Side-chain swaps in a nanobody against an rRNA methyltransferase

The target is an rRNA methyltransferase from Bacillales: MWIKGNGRLISITDESRVKFRTNISKSILDQLNKLAIENNTHVNYLIESGLVAVLSEGFISYNKELRPKDRVQYKTTYDKDLLENVKQFAKQHGLFINDVIEYSVKHINLENIKNSAYRNRVE

The starting nanobody, numbered sequentially along its chain: QVQLQESGGGLVQPGGSLRLSCAASGFTLSSGWMNWVRQAPGEGREWVSSIRGYDGSTYYADSVKGRFTIARDNVKNTLYLLMDSLKSDDTAVYYCARSFMQPGDLHATLVSWGQGTQVTVSS

Predicted complex (target, then binder):
């Protein structure tokens, strides 16, 4: 039997997560913290849900004149592959990564977050 | 625009083999994750297998480990599922789907879907 990609059957690893620091609007972070509590989840999972939605659309309409002026340091973990796609997407659109993250917040699908408040360890 | 087209399904006897194909366009298989998901009659969708685009790591559901092999050809931009030792319980419509991150929740992380290909295992 032919196997490309070695056919490993190893399960979930936290090694797929990377720490990433950026500056995010404090107002947006406050909203995300409230949503995380209300939905029994974590802020980084909410951000990842929004980022997946934005990347799936493949399109962003962003007004650089409306960049928030209350950005503060925010460090958390992200799926490594997702973050690499976000970096490429931001570059393609002439945007910073935090522009894309902040834009993605209005694209969060809370119904999916409620149904999977705990991510499977498959990540 | 992203498109996925499955093929290679059919009717096969128990113990038989099939190779499914998923032709992808609008993105490269080396970015993100590619997934096989199946849906049996009257059942919910079940994750079958995944391959990580970055490093080619492969993952399988317990129900198919040792019998199925996920593979890709980055030149043809085509995903494969090699199915051996087929059982009646493998009867389903098989879909390929894209994700930007490691799949944890079937519906929360899978974005683009193909039309599906029917696999029927019957004596």
């Amino acid at each position: 039997m032919w196997i490309k990609g070695n056919g490993r059957l190893i399960s979930i690893t936290d090694e797929s997560r990377v720490k990433f620091r950026t500056n995010i609007s404090k107002s947006i972070l406050d909203q995300l913290n409230k949503l995380a509590i209300e939905n029994n989840t974590h802020v980084n999972y909410l951000i990842e849900s929004g980022l997946v939605a934005v990347l799936s659309e493949g399109f962003i309409s962003y007004n650089k004149e409306l960049r928030p002026k209350d950005r503060v340091q925010y460090k958390t973990t992200y799926d490594k592959d997702l973050l690499e796609n976000v970096k490429q997407f931001a570059k393609q659109h002439g945007l910073f990564i935090n522009d894309v993250i902040e834009y993605s917040v209005k694209h969060i699908n809370l119904e999916n977050i409620k149904n999977s408040a705990y991510r499977n360890r498959v990540e | 625009q992203v498109q996925l087209q499955e093929s290679g399904g059919g009717l096969v006897q128990p113990g038989g083999s099939l190779r499914l194909s998923c032709a992808a366009s609008g993105f490269t298989l080396s970015s993100g994750w590619m997934n096989w998901v199946r849906q049996a009659p009257g059942e919910g969708r079940e994750w079958v297998s995944s391959i990580r685009g970055y490093d080619g790591s492969t993952y399988y559901a317990d129900s198919v480990k040792g019998r199925f092999t996920i593979a890709r050809d980055n030149v043809k931009n085509t995903l494969y599922l090699l199915m051996d030792s087929l059982k009646s319980d493998d009867t389903a419509v098989y879909y390929c789907a894209r994700s930007f991150m490691q799949p944890g929740d079937l519906h929360a992380t899978l974005v683009s879907w193909g039309q599906g290909t029917q696999v029927t295992v019957s004596s």

Every structure and every effect on binding here is a prediction model's judgment, not a measurement.

1. Problem: What does G32D/Y59F, in the binder's CDR1 and CDR2, do to the starting design? Solution: The variant is predicted to bind much more weakly. G32 only grazes target N85 and Y59 has no stable partner, yet the model can no longer place the binder reliably. The old contacts do not explain this. The start remains the template, the best design so far, on which each round builds.

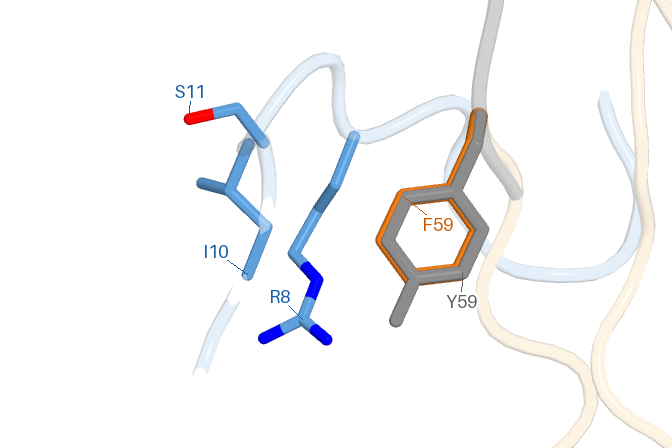
Y59F laid onto the earlier pose, with the old side chain gray, the new one orange and target R8, I10 and S11 blue. In every panel, a dashed line is a polar contact in that particular model; a bond that most other predictions lack is treated as absent in the text.

2. Problem: How does the single CDR2 swap Y59M fare? Solution: The predicted effect is negative. Neither side chain holds a steady target contact, but the binder shifts and its W33 stops resting against target D81. The cost may therefore be indirect, and Y59 stays.

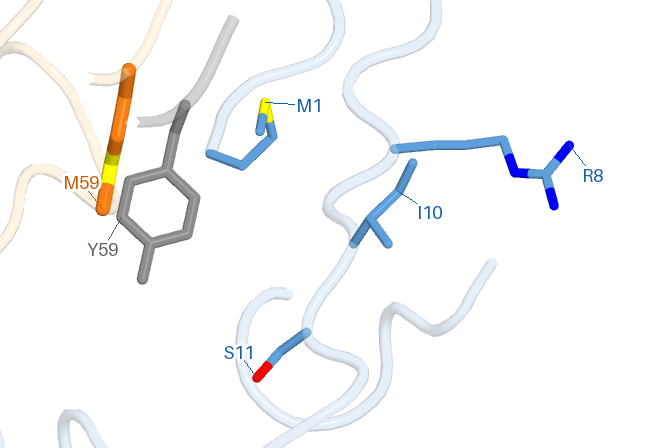
Y59M with target R8, I10 and S11.

3. Problem: What follows from M101E/Q102H in CDR3? Solution: Predicted binding is about the same, so the template stands. In a different pose, E101 retains methionine's contacts with target V52, D79 and L82. It sits near the like-charged target E48 but forms a salt bridge to target K114, which may compensate. H102 keeps the backbone hydrogen bond to target D79 and trades a bond to target S16 for one to D81.

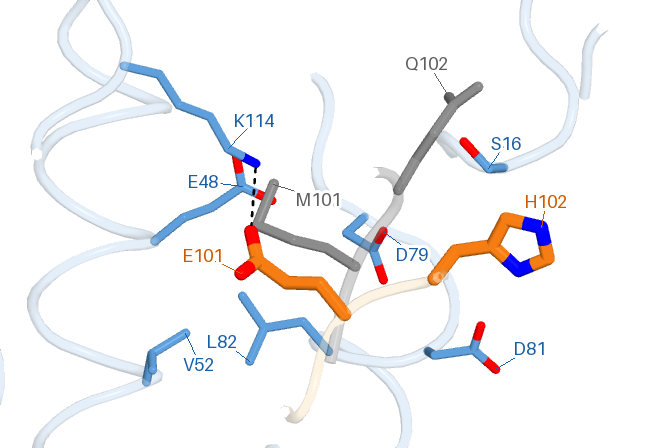
M101E/Q102H with target S16, E48, V52, D79, D81, L82 and K114.

4. Problem: What happens with S57E/F100K, in CDR2 and CDR3? Solution: This is a far poorer predicted binder, with no dependable placement. S57 has no regular partner, whereas F100 lies against target L55 and N85 and bonds backbone to backbone with target L82. Putting a charge where a ring meets leucine is a plausible cause, though the swaps are not separated.

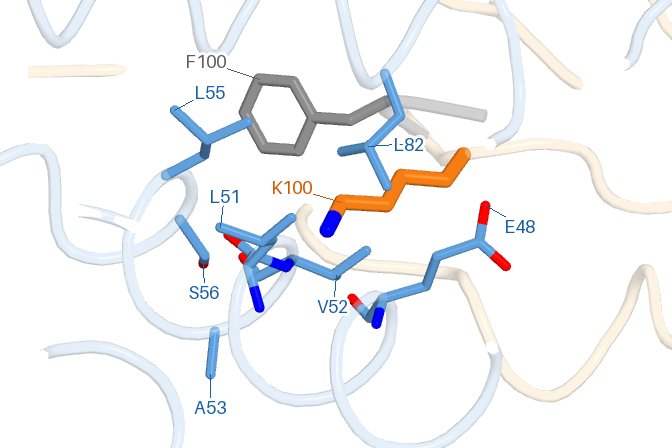
F100K laid onto the earlier pose, with target V52, L55, S56 and L82.

5. Problem: How does the binder respond to T58H/M101W, in CDR2 and CDR3? Solution: By the model, it is much less likely to bind, and its position becomes uncertain. T58 makes no lasting contact, but M101 nestles among target E48, V52, D79 and L82. A rigid, bulky tryptophan may not fit there, although T58H could contribute.

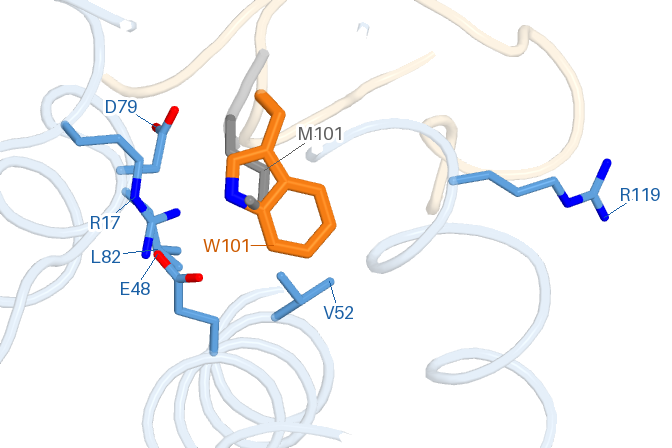
M101W with target E48, V52, D79 and L82.

6. Problem: What about the adjacent CDR3 swaps M101I/Q102F? Solution: The predicted effect is strongly negative, and no trustworthy pose emerges. Isoleucine is hydrophobic like methionine but branches near the backbone, while phenylalanine cannot reproduce the hydrogen bond from glutamine's side chain to target S16. Either could matter, and neither is kept.

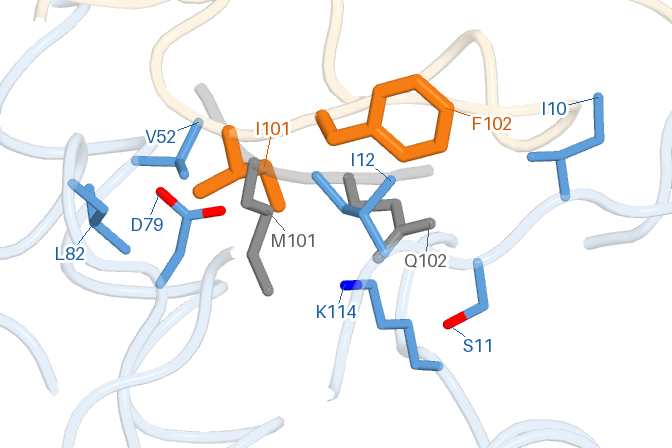
M101I/Q102F with target I12, V52, D79 and L82.

7. Problem: Where does G32V/P103Y, in CDR1 and CDR3, leave the design? Solution: It is about as likely to bind as before, by the model. Neither new side chain finds a steady partner. The pose shifts, costing binder Q102 its bonds to target S16 and D79, and binder V111 its contact with target S56. Why these losses are tolerated is unclear, and the template is unchanged.

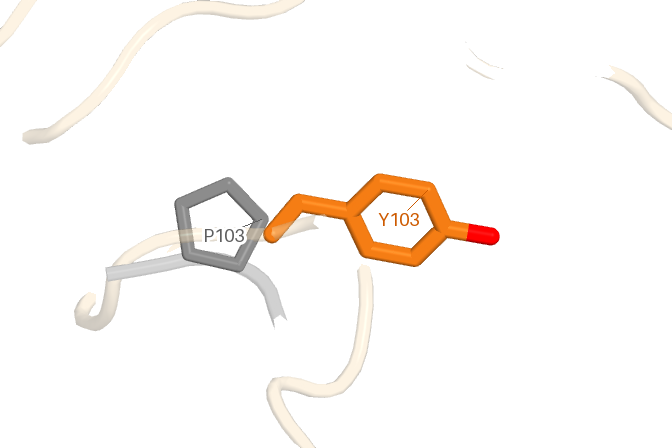
P103Y with the old binder laid onto the new pose and no target residue near enough to draw.

8. Problem: What does G104R do in CDR3? Solution: The variant is predicted to bind much more tightly. Glycine has no consistent contact, but in a shifted pose arginine lies along target L9, I12 and Y118. Its long side chain can cover hydrophobic and aromatic surfaces, which apparently outweighs the nearby positive charge of target R17. G104R enters the template.

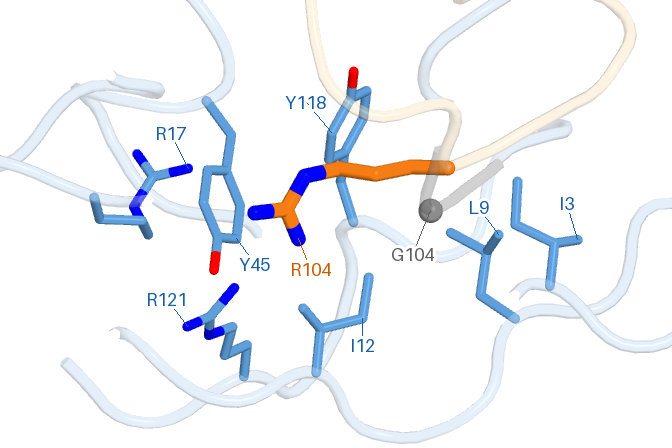
G104R with target L9, I12, R17 and Y118.

9. Problem: With R104 in place, how does Q102F in CDR3 fare? Solution: It makes a poorer predicted binder. Phenylalanine keeps glutamine's contact with target I12 and its backbone bond to target D79, and adds target I3. As the pose moves, binder H107 also settles against target N112. These gains do not explain the decline, though a polar side chain may suit the spot better. Q102 stays.

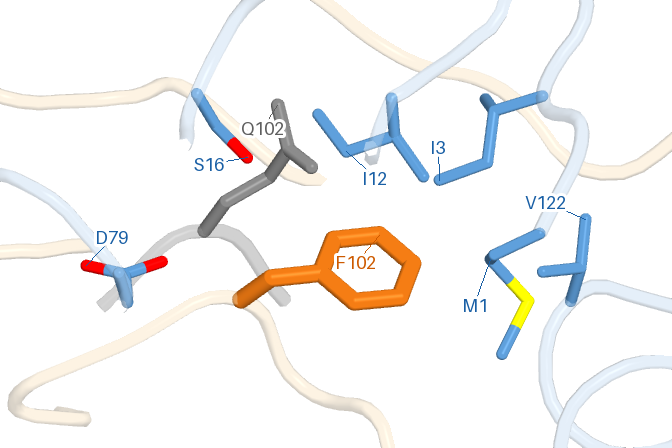
Q102F with target I3, I12, S16 and D79.

10. Problem: What comes of Y59P/M101W, in CDR2 and CDR3? Solution: Much weaker binding is predicted, without a credible pose. Tryptophan again replaces the methionine that fits against target V52 and L82, while proline could distort the binder's backbone at a position with no steady contact. The result echoes round 5, but neither round isolates M101W.

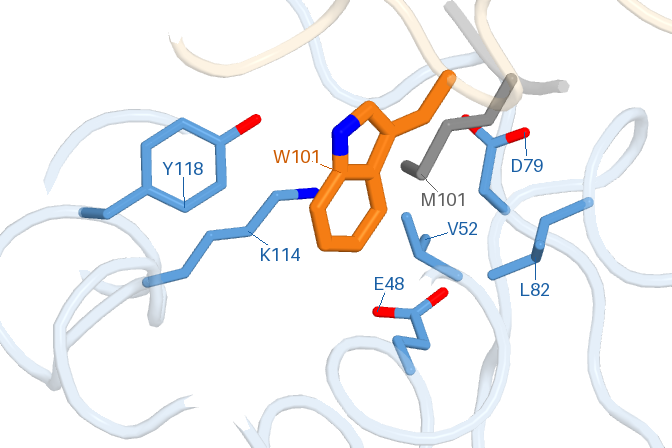
M101W with target E48, V52, D79, L82 and Y118.

11. Problem: How does Y54D/H107N, in CDR2 and CDR3, compare with the template? Solution: The model finds it less likely to bind. Y54 brushes target K80 and D81, whereas D54, in a different pose, skims target A53, S56, N109 and N112. N107 loses histidine's light touch on target N112. Such faint contacts give no clear cause, and both swaps are dropped.

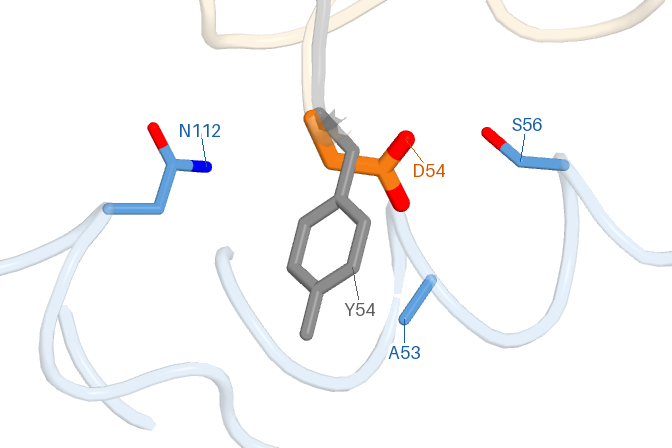
Y54D with the old binder laid onto the new pose, beside target A53, S56 and N112.

12. Problem: What is the effect of M101G in CDR3? Solution: The predicted effect is large and negative. Glycine removes the side chain that meets target E48, V52, D79 and L82, and the model cannot settle on a pose. This single swap shows that the position matters, probably because its side chain fills space, though glycine may also loosen the loop.

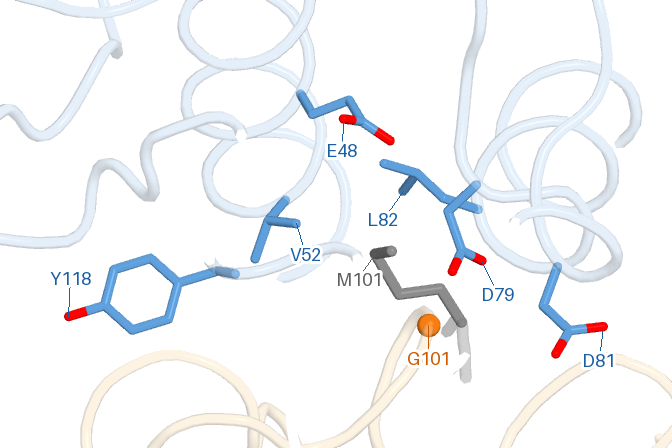
M101G with target E48, V52, D79 and L82.

13. Problem: What happens with Y54S/A108D, in CDR2 and CDR3? Solution: The result is a better predicted binder. D108 exchanges alanine's contact with target N112 for a hydrogen bond to target S49, while S54 just reaches target D81. Binder R52 loses its packing against D81 but also escapes the like charge of target K80. Binder Q102 and R104 gain bonds to the target backbone at T13 and Y45, respectively, and binder P103 meets target I10. Either swap may be responsible, and both join the template.

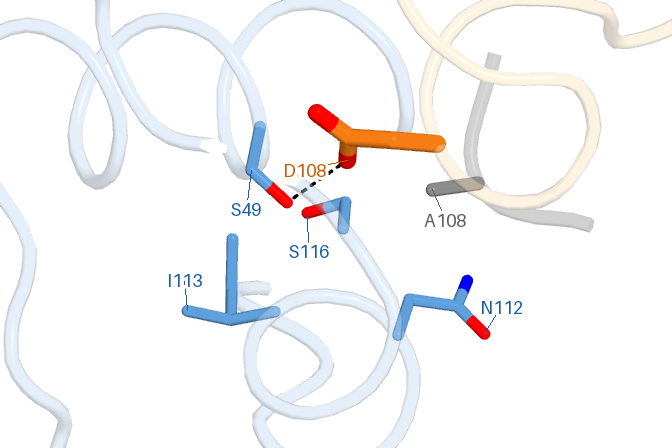
A108D with target S49, N112, I113 and S116.

14. Problem: What does M101K/H107D do within CDR3? Solution: The design is predicted to bind far more weakly. K101 forms a salt bridge with target E48 but loses target V52. D107 bonds to target W2, giving up histidine's contacts with target N112 and N115. The shifted binder brings its framework against the target's N-terminus and loses the bonds to target T13 and Y45. The new salt bridge seems not to repay the combined losses, and the template stands.

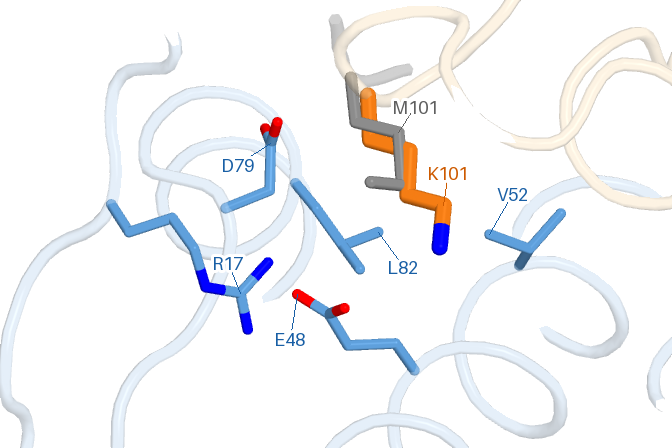
M101K with target R17, E48, V52, D79 and L82.

15. Problem: How does G32L/V111T, in CDR1 and CDR3, turn out? Solution: Tighter binding is predicted. L32 lightly touches target N85, and T111 keeps valine's contact with target S56, where a hydroxyl may suit the polar neighbor. Binder S54 gains a hydrogen bond to target D81, and the backbone of binder F100 gains one to target N85, while the bond to target T13 goes. The benefit may be indirect and cannot be assigned to one swap. Both are carried forward.

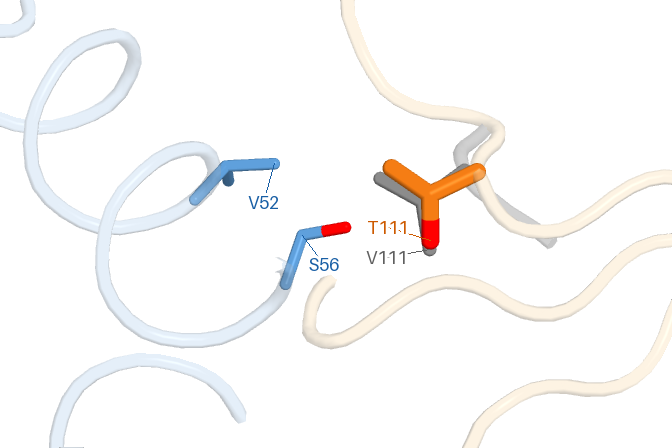
V111T with target V52 and S56.

16. Problem: What follows from W33R in CDR1? Solution: By the model, binding becomes much less likely. Tryptophan both rests against target D81 and hydrogen-bonds to it, whereas arginine offers a salt bridge. The pose shifts, binder W47 and P103 leave target I10, binder F100 loses its bond to target N85, and binder R52 nears the positive target K80. The ring probably steadies the interface in a way that charge alone cannot, and W33 stays.

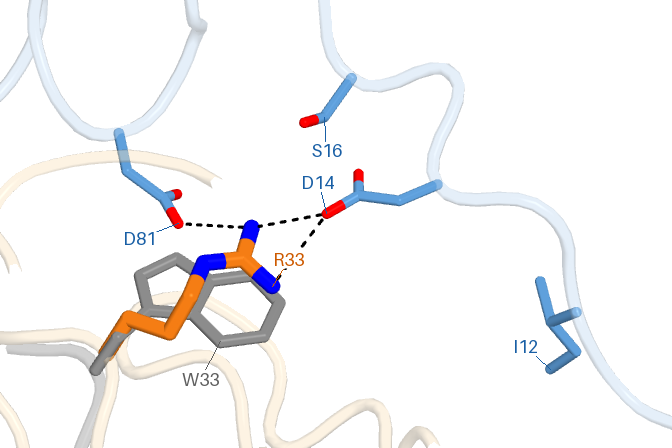
W33R with target I12, D14, S16 and D81.

17. Problem: How does P103K/H107M in CDR3 fare? Solution: It gives a much poorer predicted binder. K103 loses proline's contact with target I10. M107 merely grazes target N112, without histidine's backbone bond to it or its contact with target N115. In the shifted pose, binder M101 also parts from target V52. The loop may depend on proline's stiffness, histidine's fit or both, and neither swap is kept.

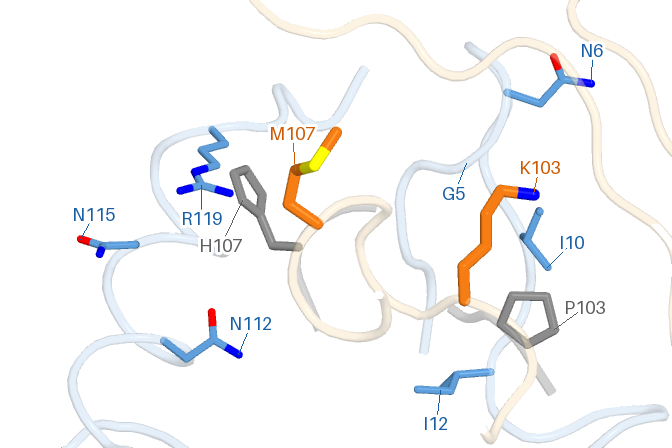
P103K/H107M with target I10, I12, N112 and N115.

The best design overall carries G32L/Y54S/G104R/A108D/V111T and is predicted, with a confidently modelled interface, to bind much more tightly than the start: QVQLQESGGGLVQPGGSLRLSCAASGFTLSSLWMNWVRQAPGEGREWVSSIRGSDGSTYYADSVKGRFTIARDNVKNTLYLLMDSLKSDDTAVYYCARSFMQPRDLHDTLTSWGQGTQVTVSS

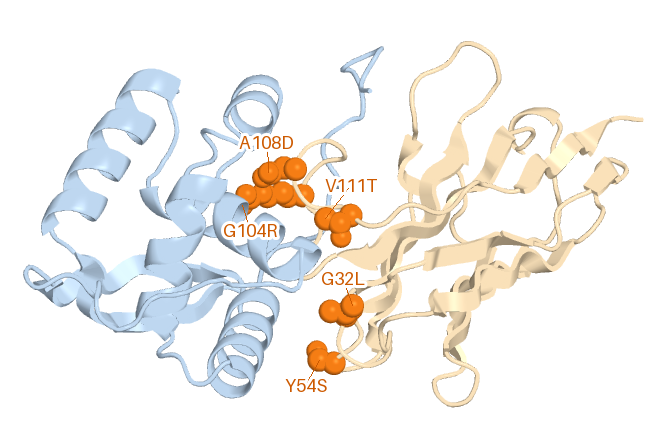
The whole final complex, with the target pale blue, the binder pale orange and the side chains that differ from the start as orange spheres.

Against this target, the predictions favor an interface carried mainly by CDR3. They favor an aromatic F100 against target L55, S56 and N85, and a flexible, unbranched M101 among target E48, V52, D79 and L82. A polar Q102 bonds to target I12 and S16 and, through its backbone, to D79. The clearest single gain is the long R104, which in the final model lies against target Y118 and forms a salt bridge with target E48. Nonpolar P103 and L106 cover target I10, while polar D105 and H107 engage the target between N112 and Y118.

Outside CDR3, the models favor surrounding target D81 with the binder's aromatic W33, positive R52 and small polar S54, with binder W47 and Y59 against target I12. The binder's S54 with D108, and L32 with T111, are supported only as pairs.

In the binder, the predictions argue against glycine at 101, arginine at 33, phenylalanine at 102 and methionine at 59. Paired swaps also cast doubt on lysine at 100 or 103, on tryptophan, isoleucine or lysine at 101, and on replacing H107. Above all, they favor keeping a snug existing fit over trading it for a new salt bridge.